# Interface mutations in a minibinder against an HD/PDEase domain protein

A tyrosine lay at the heart of the binding site, with a tryptophan to one side and a patch of proline and aliphatic side chains to the other. The site belonged to an HD/PDEase domain-containing protein from the Terrabacteria group, the target of an 82-residue minibinder. All structures and binding effects here were model predictions, and experiments might show otherwise.

Target sequence: MFKEELIKEMKNYFGDDQRRIEHALQVTNYAERLIKLYQGDDINPEVIIYSAILHDIGIHQAEKKYNSPAGKYQEIEGPPIAKEILTSFDINKELIEEICQIIGHHHSPGTIKTTNFKLLYDADWLVNLPEEYGLENQKKPLAEVIDKIYLSDVAKSLAKSLFIKSFS

Starting binder sequence: LLVLRRNPADMDDLHFLVNEIFFRSAAEETDDPELKAVFAEFAAAMAEARKSGFSEDLNARLVALNRRLQRLGAEIERRRRQ

Predicted starting complex, target first:
């Protein structure tokens, strides 16, 4: 597995953008936790972890070309950048294609139905939900929101444990 | 204080649904009548975006509501500090 080398390439790409680097690292950490908790055998950790590291790699180009970091622009710009980075490693071409497809849909759930996609998408939202909404003020509706956001049962359970005090 | 942290133009259907849930809950739990009304109007605008589509008029309305909410929050905080 090329995890540490790929993290180095992601850091090199973002340069001094520490916020984007930290977000990618947090998502990678949650992806690893979800992989560890997941009890099925229909996942590929290499695909999930590499997707987590690179999922936001399109943000700088999205901002540059469209003056917006919106998900649809990231989905256009991310895959070519991720492919270029991943091709420099001895990674199976079919895995590279799957990683690029996941990155290209990570704001558009429902198209890709694999558990690999679901765990990457859920790892991203384990970071995004508290960051975007400041959950200390949202406690009553949190269980409903979690059930609407997350795609995997393992992520729904983890999010409830993390974000709803009475649940733990 | 619950406020929008994302530009409404960058929101998708999931953002509108989640915001609707949060603002409706905030309206139910808030005692201040002005703040309750603003939260309820936010929830209604989010529901409208999901059902009828996002528009420039709805975007302007959401931006104005967010500014109004921030001003109300500051006013309430000032009164409570005296």
């Amino acid at each position: 597995m090329f995890k540490e080398e790929l993290i180095k390439e992601m850091k090199n790409y973002f340069g001094d953008d520490q916020r984007r680097i930290e977000h990618a690292l947090q998502v990678t950490n949650y992806a690893e936790r979800l992989i560890k908790l997941y009890q099925g055998d229909d996942i590929n950790p290499e695909v999930i972890i590499y997707s987590a590291i690179l999922h936001d790699i399109g943000i700088h180009q999205a901002e540059k070309k469209y003056n917006s970091p919106a998900g649809k622009y990231q989905e256009i710009e991310g895959p070519p950048i991720a492919k270029e980075i991943l091709t420099s490693f001895d990674i199976n071409k079919e895995l590279i294609e799957e990683i690029c497809q996941i990155i290209g849909h990570h704001h558009s759930p429902g198209t890709i139905k694999t558990t690999n996609f679901k765990l990457l998408y859920d790892a991203d939202w384990l970071v995004n939900l508290p960051e975007e909404y400041g959950l200390e003020n949202q406690k009553k509706p949190l269980a409903e929101v979690i059930d609407k956001i997350y795609l995997s049962d393992v992520a729904k359970s983890l999010a409830k444990s993390l974000f709803i005090k009475s649940f733990s | 204080l619950l406020v929008l942290r994302r530009n409404p133009a960058d929101m998708d259907d999931l953002h509108f649904l989640v915001n609707e849930i949060f603002f409706r809950s905030a309206a139910e739990e808030t005692d201040d009548p002005e703040l309750k009304a603003v939260f309820a109007e936010f929830a209604a605008a989010m529901a409208e975006a999901r059902k009828s589509g996002f528009s420039e008029d709805l975007n302007a309305r959401l931006v104005a509501l967010n500014r109004r909410l921030q001003r109300l929050g500051a006013e309430i905080e000032r009164r409570r500090r005296q």

In the starting complex, the binder's first helix laid L14, V18, I21 and F22 along a surface that included target W125, the central Y133, P141, V145 and I149. The binder's N-terminal loop reached polar target residues such as S68 and E132. Each trial mutated the best design so far, which at first was the starting binder.

## 1. D12->A

The predicted affinity after D12->A showed a large decline from the starting design. Binder D12, in the loop before the first helix, had only grazed target H107, and the variant could not be placed reliably. So light a contact did not explain the loss, although an aspartate just ahead of a helix can stabilize its first turn.

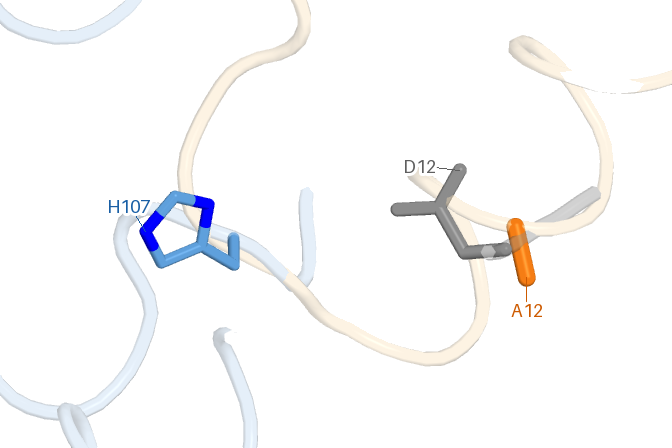
D12->A laid onto the earlier pose near target H107, with the old side chain in gray, the new one in orange and the target residue in blue. These views use one predicted model apiece and draw its polar contacts as dashes; the discussion ignores those that don't recur across predictions.

## 2. D12->N/I21->H/F22->Q

D12->N/I21->H/F22->Q left the design a much weaker predicted binder. On the binder's first helix, I21 had rested against target P141, E144 and V145, and F22 against target Y133, Q138, P141, L142 and V145. No dependable complex emerged. Polar side chains probably suited this largely nonpolar patch poorly, but the change at binder D12 may also have contributed.

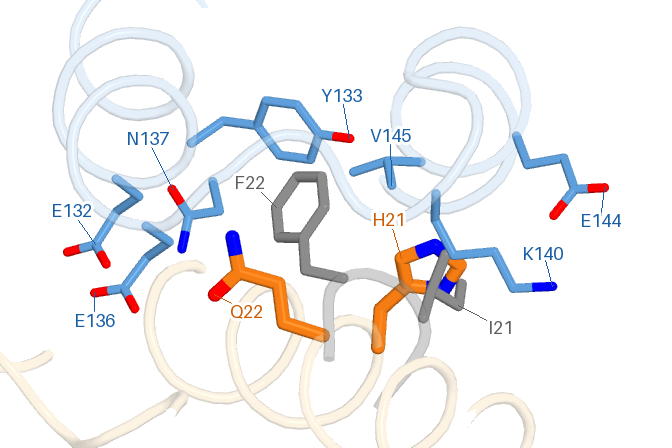
F22->Q and I21->H, with target residues including Y133, K140, E144 and V145.

## 3. R5->Y/D10->F

When the binder took on R5->Y/D10->F, the result was a large loss of computed binding. In the binder's loop, R5 had hydrogen-bonded to the backbone of target E131 and leaned on E132, while binder D10 had hydrogen-bonded to target S68. The variant's placement was uncertain. Aromatic rings may have been poor substitutes in these polar contacts.

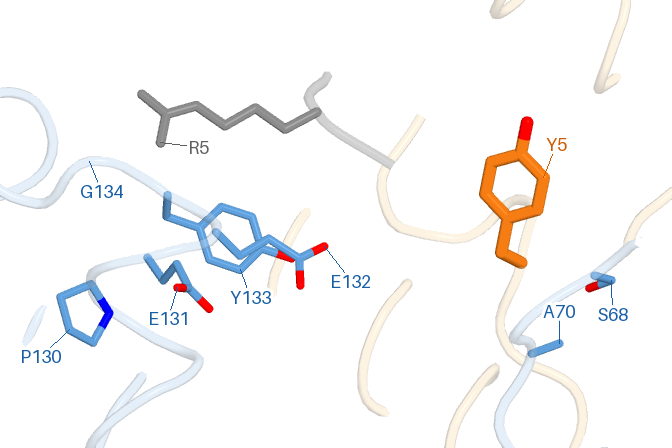
R5->Y laid onto the earlier pose, with target residues including E131, E132 and Y133.

## 4. D10->E

Against the best design so far, D10->E was predicted to be weaker. The longer side chain gave up the hydrogen bond to target S68 and lay against P69 instead. New hydrogen bonds, from binder D12 to target H107 and from binder H15 to target E132, did not compensate. Since the charge was unchanged, the shorter reach of aspartate appeared to matter.

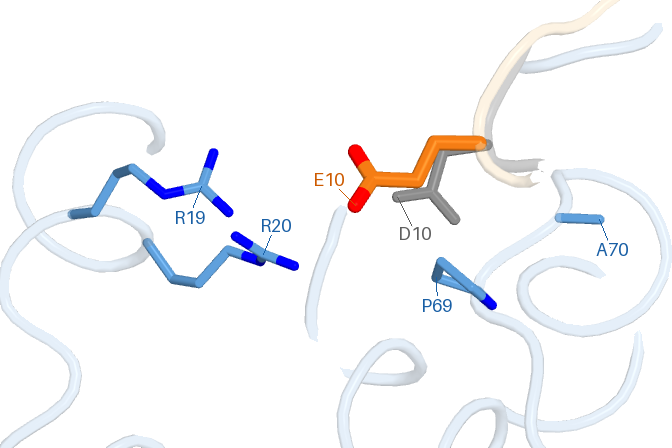
D10->E, with the old binder laid onto the new pose near target R19, R20, P69 and A70.

## 5. R6->N/H15->L

With R6->N/H15->L in place, the best design so far remained the better predicted binder by a wide margin. Binder R6, in the loop, had formed a salt bridge with target E132, and binder H15, on the first helix, had rested on target W125. The variant had no well-defined binding mode. Losing either the positive charge or the ring could have been responsible.

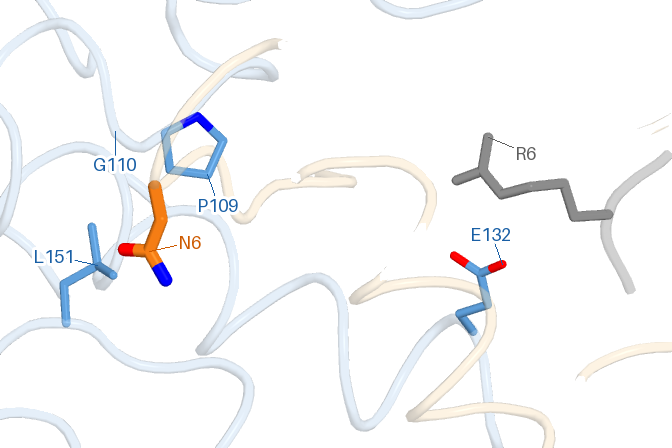
R6->N laid onto the earlier pose, with target P109, G110, E132 and L151.

## 6. S25->H

Modelled binding to the target improved after S25->H. Like the serine, the histidine on the first helix touched target P141, but it also reached target E144 with a hydrogen bond. Binder R24 gained a salt bridge to the same glutamate, and binder L14 gained contacts with target P109 and Y121. Some contacts lapsed, including that of binder V18 with target I149. Better polar pairing around target E144 plausibly outweighed these losses, and the mutation was carried forward.

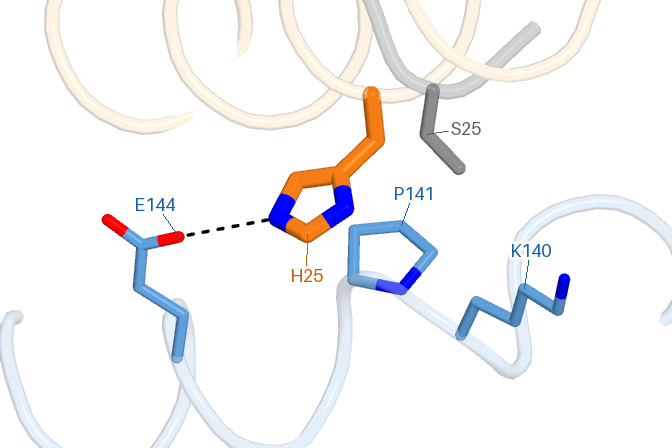
S25->H beside target K140, P141 and E144.

## 7. R24->F

Predicted affinity with R24->F fell far below that of the best design so far. Binder R24, on the first helix, had paired with target E144 despite lying near the like charge of target K148. Phenylalanine made no lasting contact with the target. This single mutation suggested that the salt bridge was worth considerably more than any relief from repulsion.

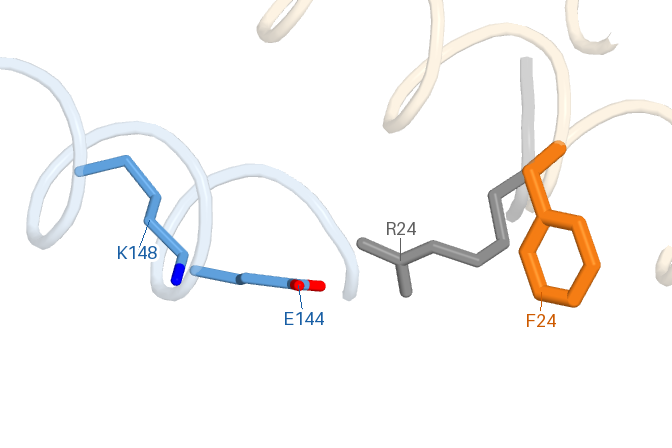
R24->F with target E144 and K148.

## 8. I21->F/F22->W

I21->F/F22->W made the design a far weaker binder in the predictions. Binder F21 kept target E144 and V145 but exchanged P141 for K148. Binder W22 retained only target Y133 from the broad surface that phenylalanine had covered. Nearby, binder N19 lost its hydrogen bond to target Y133, and binder V18 exchanged target V145 for L129. The larger rings seemed to fit the patch poorly, implying that shape mattered as well as hydrophobicity.

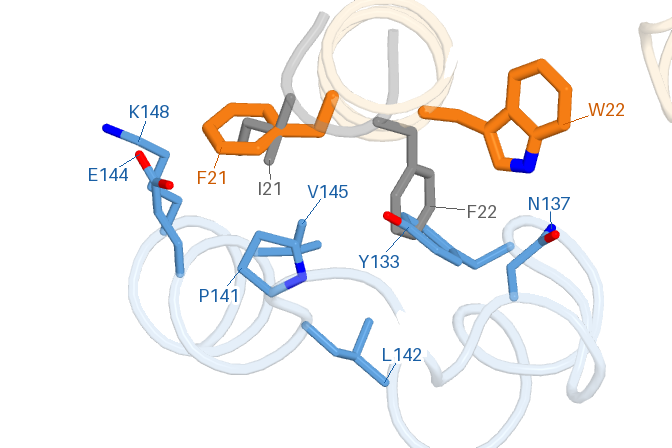
F22->W and I21->F, with target residues including Y133, P141, V145 and K148.

## 9. V18->P/E29->F

Taking on V18->P/E29->F brought a large loss of expected binding. Binder V18 had sat against target Y133 and V145, whereas binder E29, farther along the helix, had only brushed target K140. The variant could not be positioned with confidence. Proline lacks the backbone amide hydrogen that a helix needs, making it the likelier cause, though it was not tried alone.

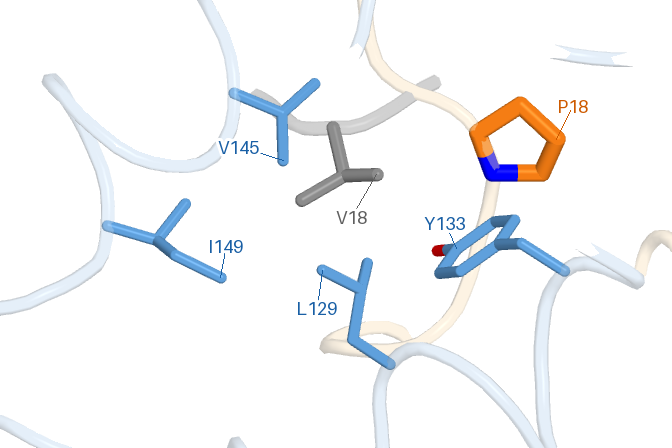
V18->P laid onto the earlier pose, with target L129, Y133, V145 and I149.

## 10. R5->F/N19->F/H25->I

Compared with the best design so far, R5->F/N19->F/H25->I was computed to bind much more weakly. Each replaced binder residue had made a hydrogen bond: R5 to the backbone of target E132, N19 to target Y133, and H25 to target E144. None of the new side chains could do so, which may explain why no reliable complex was found.

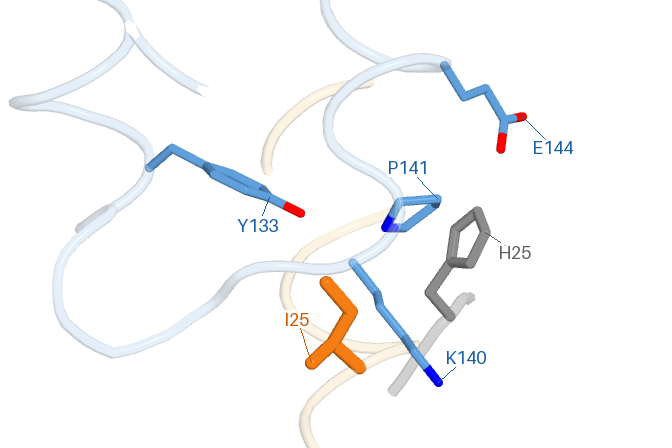
H25->I with target Y133, K140, P141 and E144.

## 11. R24->E/H25->Y

Once R24->E/H25->Y was made, the best design so far stood as much the better predicted binder. Binder Y25 preserved the hydrogen bond to target E144 and the contact with P141, and also touched target K140. Binder E24, however, held no steady contact in place of the salt bridge. Together with trial 7, this pointed to the charge reversal near target E144 as the more probable cause.

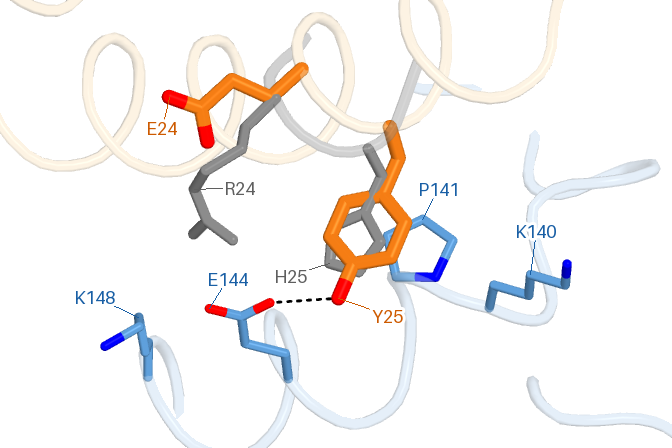
H25->Y and R24->E with target K140, P141, E144 and K148.

## 12. R24->H/H25->V

Predicted binding to the target was sharply reduced after R24->H/H25->V. Both original binder residues had engaged target E144, and the variant's position on the target was unresolved. Histidine is shorter than arginine and mostly neutral, and a valine side chain cannot hydrogen-bond, so the pair probably left that glutamate without a good partner.

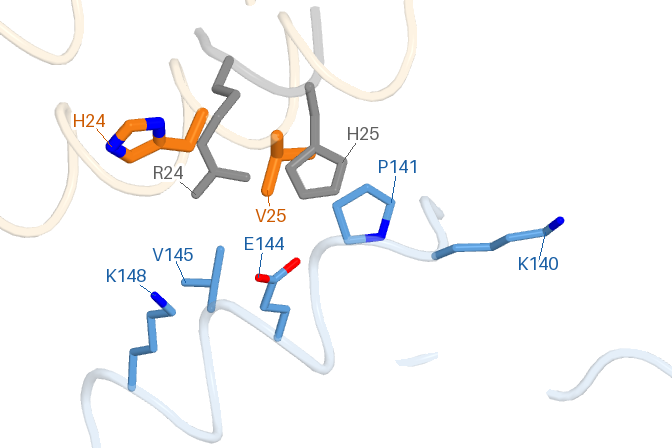
H25->V and R24->H, with target residues including P141, E144 and K148.

## 13. N19->V/I21->K/F22->I

The affinity computed for N19->V/I21->K/F22->I marked a steep decline from the best design so far. Binder N19 had hydrogen-bonded to target Y133, while binder I21 and F22 had covered the patch around target P141 and V145. No trustworthy arrangement was obtained. The missing amide, a charge on a nonpolar surface and the lost ring were all plausible causes.

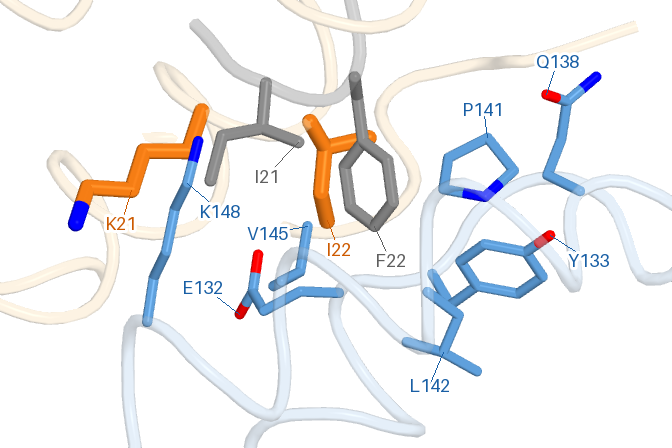
F22->I and I21->K, with target residues including Y133, P141, L142 and V145.

## 14. L2->F/L14->T/F54->L

L2->F/L14->T/F54->L left the design a stronger predicted binder. In the binder's loop, L2 had only skimmed target Q138, whereas F2 settled against target Y133. Binder T14 kept the leucine's contact with target W125, exchanged P109 for I149, and hydrogen-bonded to target Y121, which leucine had merely touched. Binder H15 also gained a hydrogen bond to target E132, although binder F22 lost contact with target L142.

Binder position 54, in a loop, had no steady target contact before or after. The new aromatic contact and the threonine hydroxyl were both reasonable sources of the gain, but neither was isolated. All three mutations were carried forward.

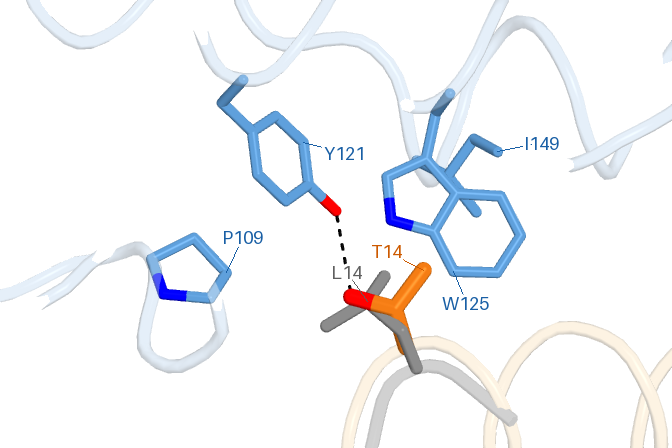
L14->T with target P109, Y121, W125 and I149.

## 15. H15->R/F42->L

When the binder took on H15->R/F42->L, modelled binding improved. Binder R15 still lay against target W125 and replaced the histidine's hydrogen bond to target E132 with a salt bridge. Binder D12 also gained packing against target H107. Arginine probably suited this spot because it can lie along an aromatic ring while pairing with a carboxylate. Position 42, on the binder's second helix, made no persistent target contact in either form, though an indirect effect could not be excluded. Both mutations were kept.

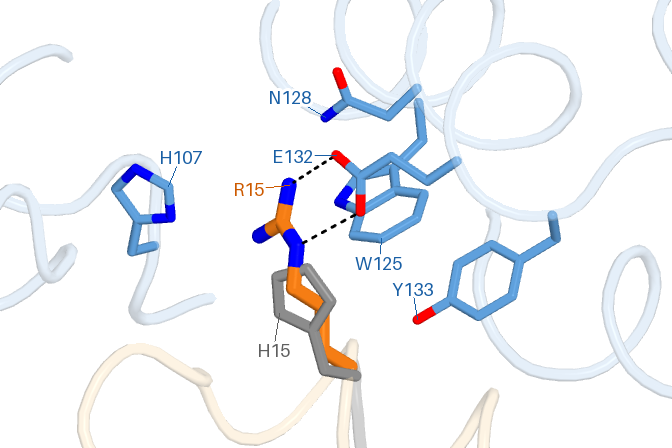
H15->R, with target residues including W125, N128 and E132.

## 16. D10->H/T14->Y/F22->V

Set against the best design so far, D10->H/T14->Y/F22->V was predicted to be far weaker. Binder H10 touched target P69 instead of hydrogen-bonding to S68, as glutamate had in trial 4. Binder Y14 spread across target P109, Y121, W125 and I149 but lacked the hydrogen bond to Y121. Binder V22 scarcely reached target P141 and V145, and no longer met Y133. Lost hydrogen bonds and an underfilled patch may each have contributed.

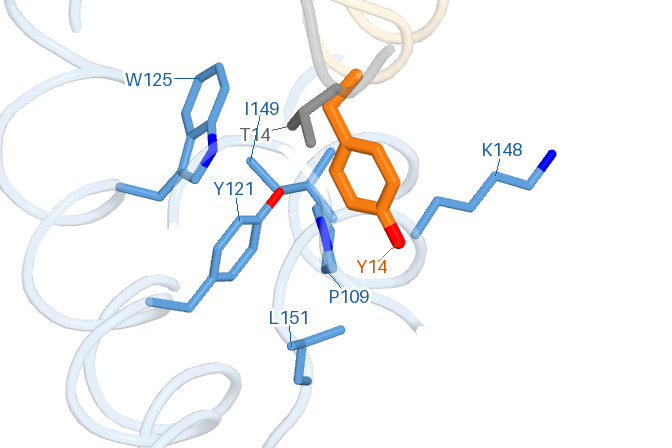
T14->Y, with target residues including P109, Y121, W125 and I149.

## The final design and what the target favored

The best design overall came from trial 15. It carried L2->F/L14->T/H15->R/S25->H/F42->L/F54->L, had a confidently modelled interface and was predicted to bind far better than the start.

Final binder sequence: LFVLRRNPADMDDTRFLVNEIFFRHAAEETDDPELKAVFAELAAAMAEARKSGLSEDLNARLVALNRRLQRLGAEIERRRRQ

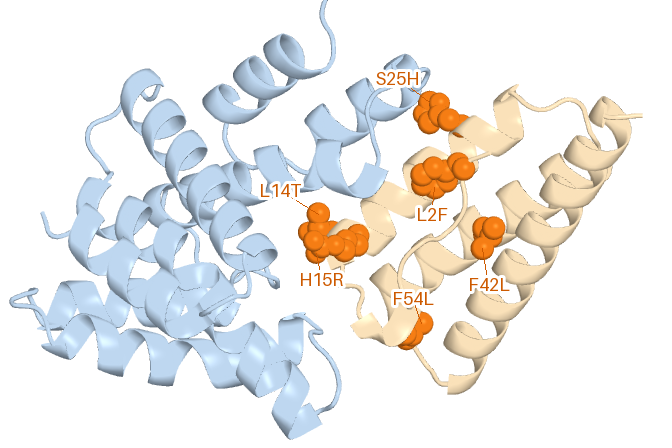
The whole final complex, with the target in pale blue, the binder in pale orange and the side chains that differ from the start as orange spheres.

The predictions favored a closely fitted nonpolar core on the binder's first helix, with V18, I21 and F22 covering the surface around target Y133, P141 and V145. Around it, they favored polar side chains with specific partners: binder R24 and H25 for target E144, and binder D10 for target S68. Single mutations supported these choices and the retention of binder D12 near target H107. Support came only from combined mutations for a small hydroxyl at binder position 14 facing target Y121, arginine at binder position 15 against target W125 and E132, and binder F2 and N19 against target Y133.

The predictions disfavored removing the positive charge at binder position 24, lengthening binder D10 and trimming binder D12 to alanine. With less certainty about individual causes, they also disfavored larger, smaller or polar replacements in the binder's I21 and F22 pair, proline within the first helix, and nonpolar side chains in place of those that made hydrogen bonds or salt bridges to the target.